Antibody VH/VL mutants against a Listeria DUF1310 family protein

The target is a DUF1310 family protein from Listeria:
MGLHRRRQTSEVNVVYSDEAKQVFNDDIKLIDTKAFIKEGIIQSYEVDKESIEPNPMGGILVALVINKDSALKLTYTLNKRNGSFKG

The site poses a mixed chemical problem. A helix offers the greasy residues L30 and I31 close to the acids D26 and D27. Beside it runs a strand, L72 to L78, in which L74 and Y76 alternate with threonines, and a loop adds I41 and I42. A binder has to cover the aliphatic surface, answer the acids and satisfy the polar backbone of the strand.

The binder is an antibody Fv, numbered sequentially along each chain:
VH: QVQLVQSGSELKKPGASVRISCKASGYTSSTYNDNWVRQAPGQGLEWMGWIFDKLSLKTYAQAFTGRFVFSLDTSVNTAYLQINSLEAGDTAVYYCARRPGGDRSQLRYWGQGTLVTVSS VL: QSALTQPPSASGSPGQSVTISCTGTSSDIGDMPGESWYQQHPGSAPKLIIYEVSERPSGVPDRFSGSKSGNTASLTVSGLQAEDEADYYCSSLDKGPQVVFGGGTKLTVL

Computed backbone of the complex, before any changes:
Amino acid sequence: MGLHRRRQTSEVNVVYSDEAKQVFNDDIKLIDTKAFIKEGIIQSYEVDKESIEPNPMGGILVALVINKDSALKLTYTLNKRNGSFKG
Amino acid sequence: QVQLVQSGSELKKPGASVRISCKASGYTSSTYNDNWVRQAPGQGLEWMGWIFDKLSLKTYAQAFTGRFVFSLDTSVNTAYLQINSLEAGDTAVYYCARRPGGDRSQLRYWGQGTLVTVSS
Amino acid sequence: QSALTQPPSASGSPGQSVTISCTGTSSDIGDMPGESWYQQHPGSAPKLIIYEVSERPSGVPDRFSGSKSGNTASLTVSGLQAEDEADYYCSSLDKGPQVVFGGGTKLTVL
């Protein structure tokens, strides 16, 4: 059983929000300045919905599957403060 | 309570190589990139570049695109800086600094620094 | 020439406030991440004290505050104490992945 004290729908809504998408996009483009174009190494990402869970110490844990490769995941802790997410 | 611990000081002759390690502890699983920062004696901070924990991605500042090599062994949470063909001008303290993925500070956690002295 | 300009020195007496400026000469830097400030005591590693212009990491006293107006970020140290004597560096992220530091300001507590 992979269930721990998950905050269900509200955590999912935060992860799929426009704000979270901007955090992911900005971080990925910082790492690969040509992300999402032909020359980039990172071509796509998809939220791993099953990875979404609350962190008992605060924030929301989430993984992004990179380039449709389930063995390549970037892991984030999202915290919302003053209208921006912090790691 | 992330802690970065660097290898000890080095005394080298010109032409030699050195490898500095930076071992992280207390860090929960998360995407990150490790930065290297140089500080020559009596001088300011100079960003050298970073290495990302995935995809073999690295970026070097222009001044550091030759003799400086970043590498990473994620199995032991350790980043490395190798400096080849050492010159007297490489004498400096070298810091590692880690940015957790999504962190807007860039250089949140710092190692204690490693002094490299290059002398004839 | 550095893209971030700081005064080389600043000073104040215990209990006073001191403000250190950091002015960009080019603003190619995007809206993420904002300006940061680092404190460095002699012989020690730099320590992050302000990020995103005005945010303090846990454990940094609230007498350290940051602000920005136009192309100038400012660090204010209020209630000045002897241990605040250190070098202070501002930093910003240039467009692309480049980290840029200011030249540093030596703060002396008289």
């Amino acid at each position: 059983m992979g269930l721990h004290r998950r905050r269900q729908t509200s955590e999912v809504n935060v992860v799929y929000s426009d704000e979270a998408k901007q955090v992911f996009n900005d971080d990925i483009k910082l790492i690969d300045t040509k992300a999402f174009i032909k020359e980039g190494i990172i071509q796509s990402y998809e939220v791993d919905k099953e990875s979404i869970e609350p962190n008992p110490m605060g924030g929301i844990l989430v993984a992004l599957v990179i380039n449709k490769d389930s063995a390549l995941k970037l892991t984030y802790t999202l915290n919302k403060r003053n209208g921006s997410f912090k790691g | 309570q992330v802690q970065l611990v660097q290898s000890g000081s080095e005394l080298k002759k010109p032409g030699a190589s050195v490898r500095i390690s930076c071992k992280a502890s207390g860090y929960t699983s998360s995407t990150y990139n490790d930065n290297w920062v140089r500080q020559a004696p009596g001088q300011g901070l100079e960003w050298m570049g970073w290495i990302f924990d995935k995809l073999s991605l690295k970026t070097y500042a222009q001044a550091f695109t030759g003799r400086f090599v970043f590498s990473l062994d994620t199995s032991v949470n350790t980043a490395y800086l190798q400096i080849n063909s050492l010159e007297a001008g490489d004498t400096a303290v070298y810091y590692c600094a880690r940015r957790p993925g999504g962190d807007r500070s860039q250089l949140r956690y710092w190692g204690q620094g490693t002094l490299v002295t290059v002398s004839s | 020439q550095s893209a971030l300009t700081q005064p080389p020195s600043a000073s104040g007496s215990p209990g006073q406030s001191v403000t250190i400026s950091c002015t960009g000469t080019s603003s190619d830097i995007g809206d993420m991440p904002g300006e940061s400030w680092y404190q460095q005591h002699p012989g020690s590693a730099p320590k992050l004290i302000i990020y995103e212009v005005s945010e303090r990491p846990s454990g940094v006293p609230d007498r350290f505050s940051g602000s920005k107006s136009g192309n100038t970020a400012s660090l204010t140290v209020s209630g000045l104490q002897a241990e605040d004597e250190a070098d202070y560096y501002c930093s910003s992220l240039d467009k692309g992945p480049q980290v840029v530091f200011g030249g540093g300001t030596k703060l002396t507590v008289l």

In the starting pose, VH T31 hydrogen-bonded to the backbone of target T75, VH F52 and L55 covered aliphatic residues, and VH R99 formed a salt bridge with D27. VL sat at the margin. Every structure and every binding outcome below was computed, not measured, so each effect is a prediction.

1. Introduce VH P100N and what you got was a predicted decline in binding, so the starting design stayed in place. P100 lies in CDR-H3 and had no steady contact with the target; neither did N100. The contacts do not explain the loss. Swapping a rigid proline for asparagine may have changed the loop's own preferences.

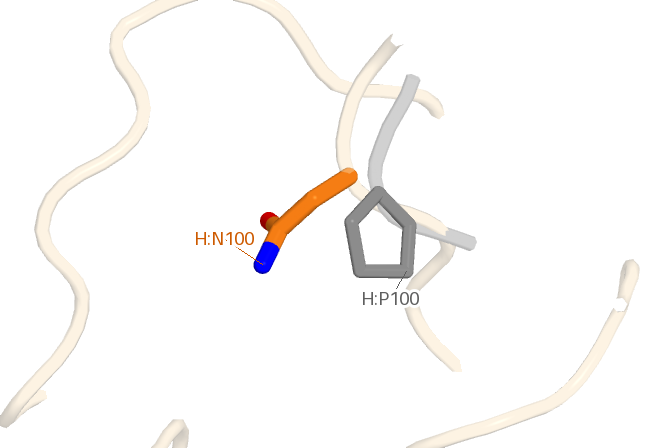
VH P100N, with the old side chain in gray and the new one in orange; target residues are drawn in blue in these close-ups, but none is near enough to appear here. These views use one predicted model apiece and draw its polar contacts as dashes; the text follows the consensus of the predictions, so the two can differ.

2. Following VH L57R + VL G96N, the modelled complex showed improved binding, and both mutations were carried forward. In CDR-H2, L57 had rested against target I41. R57 kept that contact, added I31, and hydrogen-bonded through its side chain to the I31 backbone. In CDR-L3, residue 96 stayed marginal, near T33. Arginine probably suits a spot that is part greasy, part polar, but the two mutations were not separated.

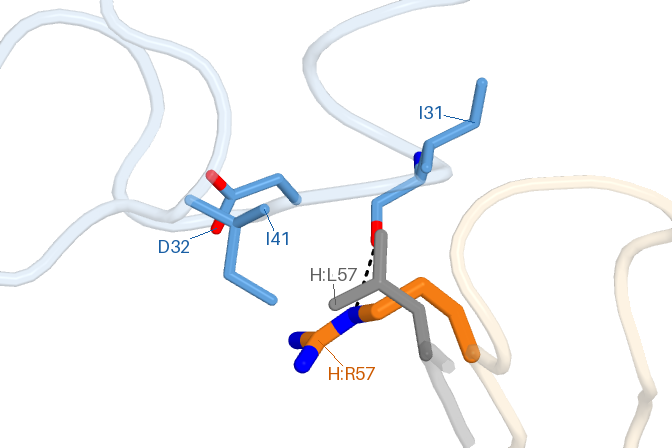
VH L57R with target residues I31, D32 and I41.

3. Predicted binding was examined next for VH N33L + G101F, and the result was a gain over the best design so far; both mutations were kept. N33, in CDR-H1, had no steady contact, whereas L33 covered target L30 and I31. G101, in CDR-H3, had only grazed D27 and Y76. F101 lay against D27, I31, L74 and Y76, and its backbone paired with that of T77. Two larger hydrophobic side chains plausibly suit this aliphatic surface, though their shares of the gain are unknown.

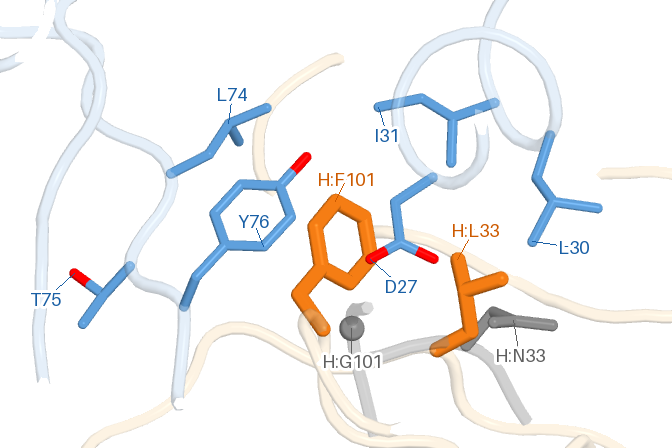
VH N33L and G101F with target residues D27, L30, I31, L74, T75 and Y76.

4. Introduce VH R99T and what you got was a large predicted decline in binding; the mutation was dropped. R99, in CDR-H3, had bridged to target D27 and lain against L30. T99 reached nothing. VH R104 picked up a salt bridge with D27 and R57 one with D32, but VH S30 lost its hydrogen bonds to T77. Threonine is probably too short, and lacks the charge, to do arginine's work.

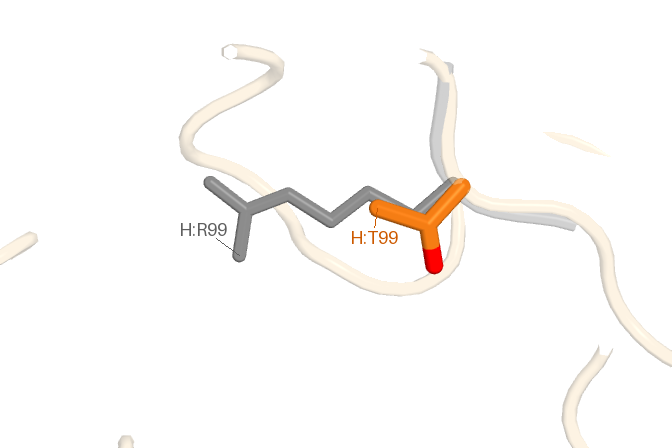
VH R99T, with the old binder laid onto the new pose; no target residue is near enough to be drawn.

5. Following VH S29D, the modelled complex showed essentially unchanged binding, and the mutation was not adopted. S29 sits in CDR-H1 and touched target L61; D29 touched the same residue and gained nothing else. This position probably contributes little, so even a new negative charge was tolerated.

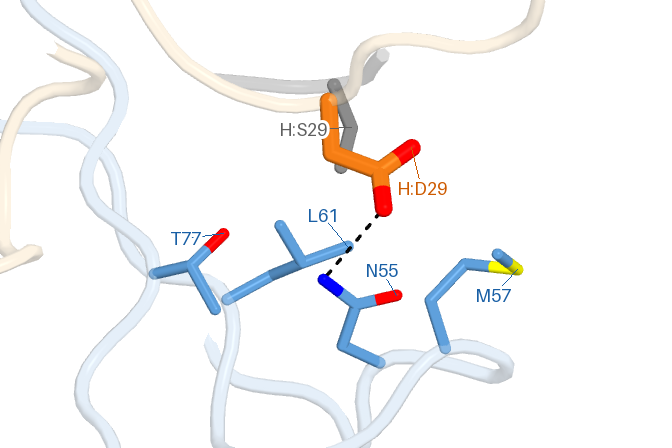
VH S29D with target residues N55, M57, L61 and T77.

6. Predicted binding was examined for the VH S29T + T31V mutant, and the result was a large loss relative to the best design so far, which stood. T29 no longer touched target L61. T31 had lain against L74 and T75 and bonded to T75 through both side chain and backbone; V31 kept none of this. Valine has no hydroxyl to hydrogen-bond, which may be part of the cause, but the mutations came as a pair.

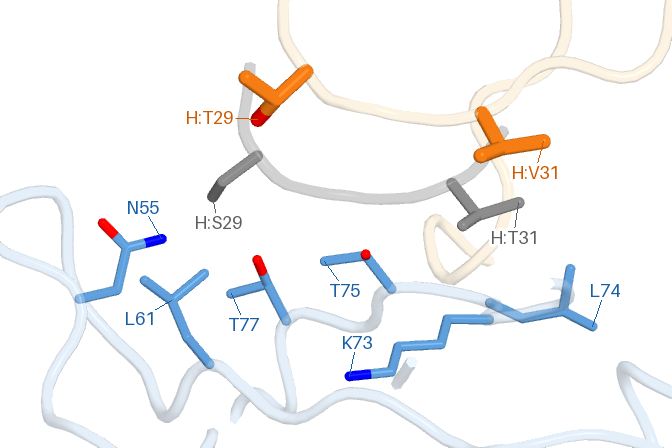
VH S29T and T31V with target residues N55, L61, K73, L74, T75 and T77.

7. Introduce VH P100N into this improved background and what you got was a predicted improvement in binding, so N100 was carried forward. Residue 100 again made no steady target contact before or after, and S29 lost its touch on target L61. The contacts do not account for the gain. The same mutation had scored as a loss in the starting design, so its effect seems to depend on its surroundings, perhaps including the new neighbour F101.

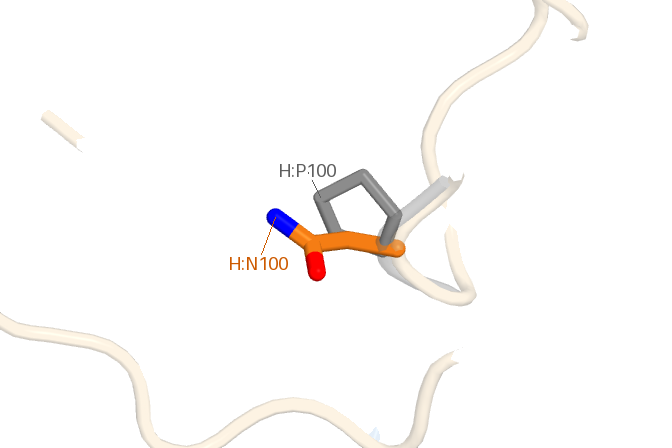
VH P100N in the later background; no target residue is near enough to be drawn.

8. Following VH S30A, the modelled complex showed essentially unchanged binding, and S30 was retained. This CDR-H1 serine had hydrogen-bonded to target T77, at both its side chain and its backbone. A30 merely sat near T75 and T77. Those hydrogen bonds were probably worth little overall, perhaps because water can satisfy the same groups.

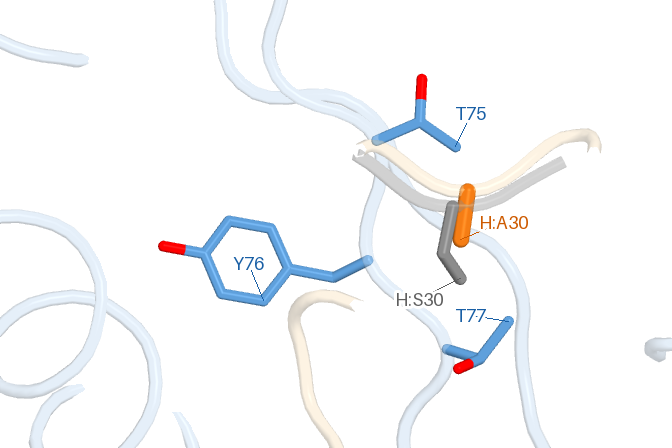
VH S30A with target residues T75, Y76 and T77.

9. Predicted binding was examined for the VH G102F mutant, and the result was a large loss relative to the best design so far; G102 stayed. This CDR-H3 glycine used its backbone to hydrogen-bond target D27. With F102 the model could not settle on a reliable placement, so no new contacts can be read. A bulky ring probably does not fit where there had been no side chain.

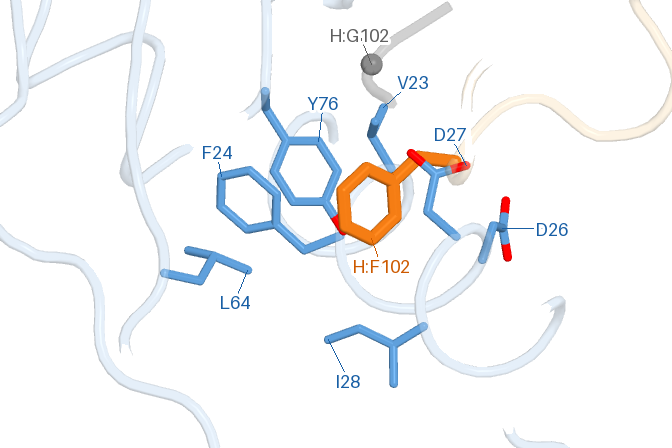
VH G102F laid onto the earlier design's pose, with target residues V23, F24, D26, D27, I28, L64 and Y76.

10. Introduce VH K54M + F101Q and what you got was a large predicted decline in binding; neither mutation was kept. M54, in CDR-H2, still lay on target L74 but left K73. Q101 held D27 and Y76, with a hydrogen bond to Y76, yet lost I31, L74 and the backbone pairing with T77. VH L33 also came away from L30 and I31. Polar glutamine probably covers greasy surface less well than phenylalanine, but K54M may share the blame.

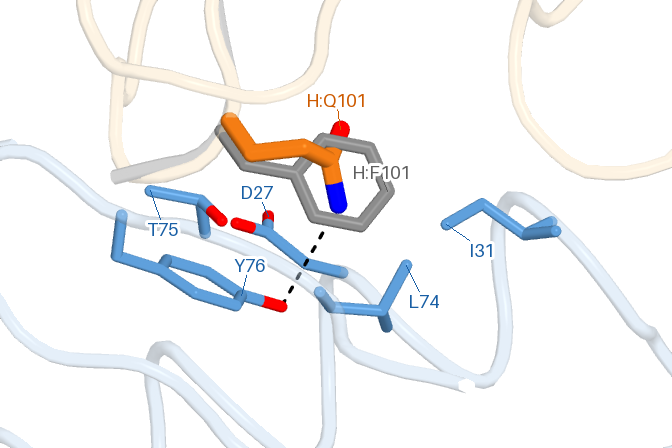
VH F101Q with target residues D27, I31, L74, T75 and Y76.

11. Following VH R99K + G102A, the modelled complex showed badly impaired binding, and both mutations were discarded. K99 lost the salt bridge with target D27 and the contact with L30. A102 touched Y76 but gave up the backbone hydrogen bond to D27, and F101 lost its pairing with T77. Lysine carries the same charge as arginine, so charge alone was apparently not enough at 99, though G102A could have contributed.

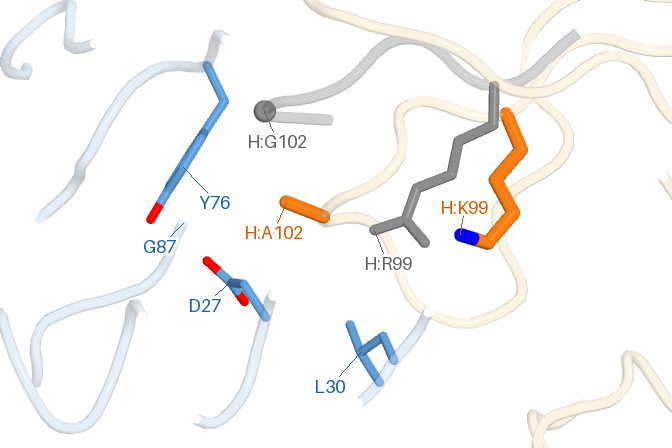
VH R99K and G102A, with the old binder laid onto the new pose, and target residues D27, L30, Y76 and G87.

12. Predicted binding was examined for the VL L93T mutant, and the result was near parity with the best design so far, which was left as it was. L93, in CDR-L3, had only brushed target L30, and T93 made no steady contact. With so little contact to lose, a small neutral replacement probably cost almost nothing.

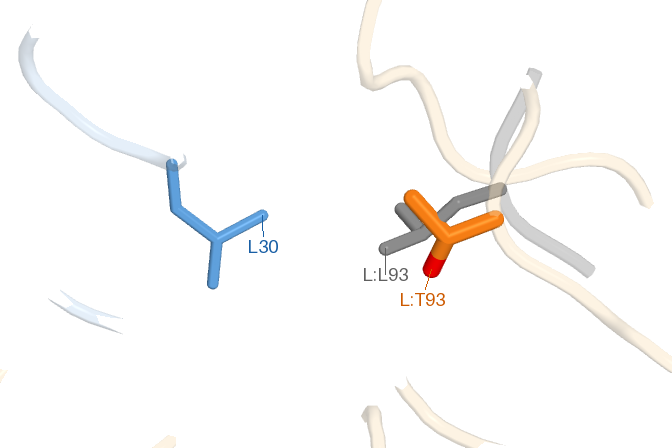
VL L93T with target residue L30.

13. Introduce VH Y27F + T31L and what you got was a large predicted decline in binding; both were rejected. Y27 had sat close to target M57 without a firm contact, while T31 had held L74 and bonded twice to T75. Neither new residue could be placed with confidence. Leucine cannot replace the threonine's side-chain hydrogen bond, a plausible reason, although Y27F was not tested separately.

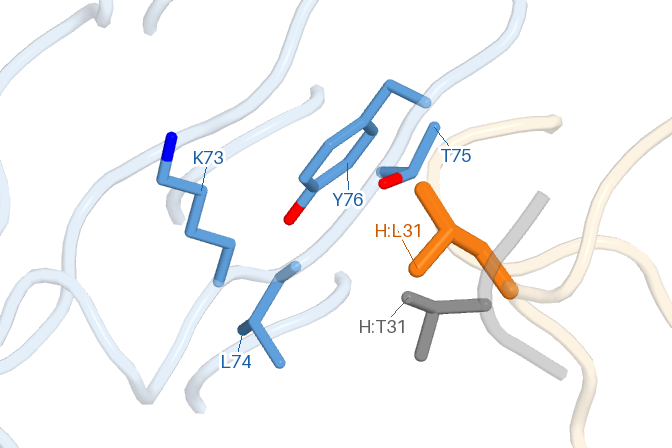
VH T31L laid onto the earlier design's pose, with target residues K73, L74, T75 and Y76.

14. Following VL L93D, the modelled complex showed impaired binding, and L93 remained. As with threonine here, the slight contact with target L30 disappeared. The difference is charge: aspartate probably sits poorly beside a greasy residue on a helix that also carries the acids D26 and D27.

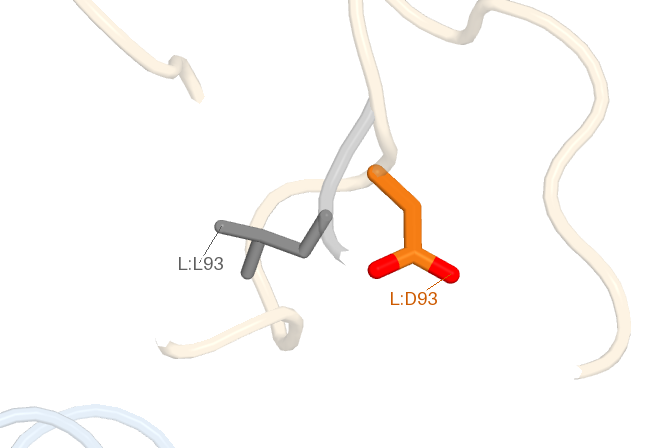
VL L93D, with the old binder laid onto the new pose; no target residue is near enough to be drawn.

15. Predicted binding was examined for the VH W50F + F101N mutant, and the result was a large loss relative to the best design so far, so neither mutation went forward. F50, in CDR-H2, still lay against target I31, as W50 had. N101 kept only Y76, losing D27, I31, L74 and the backbone pairing with T77. Small, polar asparagine probably leaves the aliphatic surface uncovered, but a cost from W50F cannot be excluded.

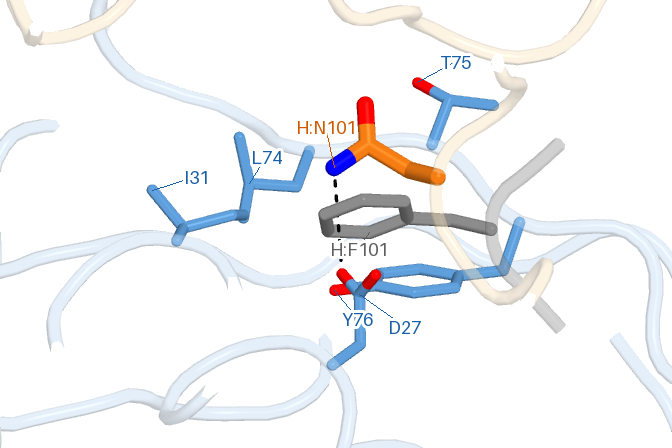
VH F101N with target residues D27, I31, L74, T75 and Y76.

16. Introduce VH T31Q and what you got was a large predicted decline in binding; T31 was kept. Q31 still touched target L74 and hydrogen-bonded to T75, but the backbone pairing with T75 was gone. Elsewhere, R99 lost its bridge to D27, which R104 took up, and L33 left L30. The longer side chain probably disturbed the fit of the loop against the strand.

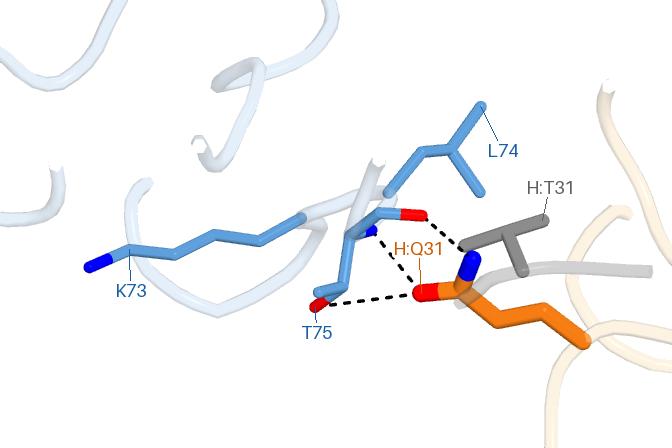
VH T31Q with target residues K73, L74 and T75.

17. Following VH S30L + G102N, the modelled complex showed impaired binding, and both mutations were set aside. The new VH leucine lay against target T75 and Y76, while N102 touched D27, Y76 and G87 and hydrogen-bonded to the G87 backbone. The pose shifted, however, and R99 lost both D27 and L30. A side chain at 102 may have crowded the loop, but the pair was not separated.

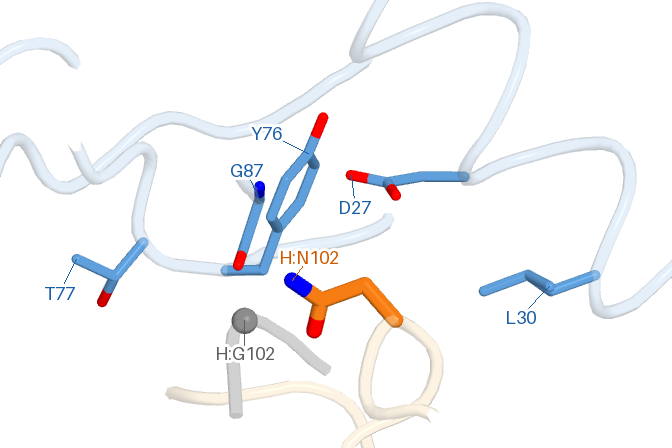
VH G102N, with the old binder laid onto the new pose, and target residues D27, L30, Y76, T77 and G87.

18. Predicted binding was examined for the VH Q106G mutant, and the result was a large loss relative to the best design so far; Q106 stayed. This CDR-H3 residue had only grazed target L30, and G106 made no steady contact. The pose shifted, and R99 lost its bridge to D27. Direct contacts at 106 do not explain so large an effect; glycine's added flexibility may have loosened the loop.

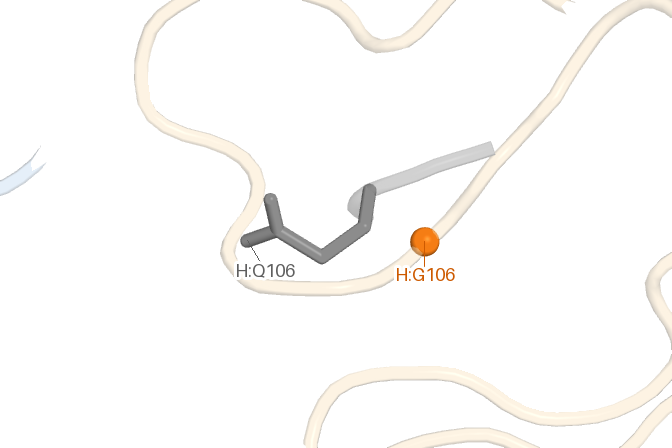
VH Q106G, with the old binder laid onto the new pose; no target residue is near enough to be drawn.

The best design overall was therefore the mutant from paragraph 7, carrying VH N33L, L57R, P100N and G101F with VL G96N. It was predicted to bind far better than the starting design:
VH: QVQLVQSGSELKKPGASVRISCKASGYTSSTYLDNWVRQAPGQGLEWMGWIFDKLSRKTYAQAFTGRFVFSLDTSVNTAYLQINSLEAGDTAVYYCARRNFGDRSQLRYWGQGTLVTVSS VL: QSALTQPPSASGSPGQSVTISCTGTSSDIGDMPGESWYQQHPGSAPKLIIYEVSERPSGVPDRFSGSKSGNTASLTVSGLQAEDEADYYCSSLDKNPQVVFGGGTKLTVL

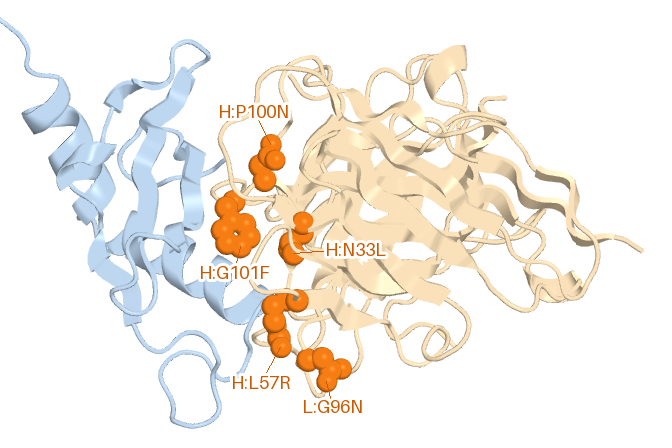
The whole final complex, target pale blue and binder pale orange, with the side chains that differ from the start as orange spheres.

What the predictions favor is a VH-dominated interface. At 31 they favor threonine, small and able to hydrogen-bond to T75; valine and leucine fared badly in pairs, and glutamine did so alone. At 99 they favor arginine, facing D27 and L30: threonine failed alone, and lysine failed alongside G102A. Glycine suits 102, where phenylalanine alone was very costly and alanine and asparagine came with losses in pairs.

The aliphatic surface around L30, I31 and L74 seems to want large hydrophobic side chains. L33 and F101 arrived together with a gain, and glutamine or asparagine at 101 accompanied large losses, always with a second mutation present. R57 combines aliphatic contact with a hydrogen bond to the I31 backbone, though its gain was shared with VL G96N.

VH 29 and 30 look more forgiving, since S29D and S30A alone changed little. VL 93 accepts threonine but not aspartate, so negative charge is best avoided there. Finally, CDR-H3 residues without firm contacts still matter: Q106 is best left alone, and P100N helped only in the later background.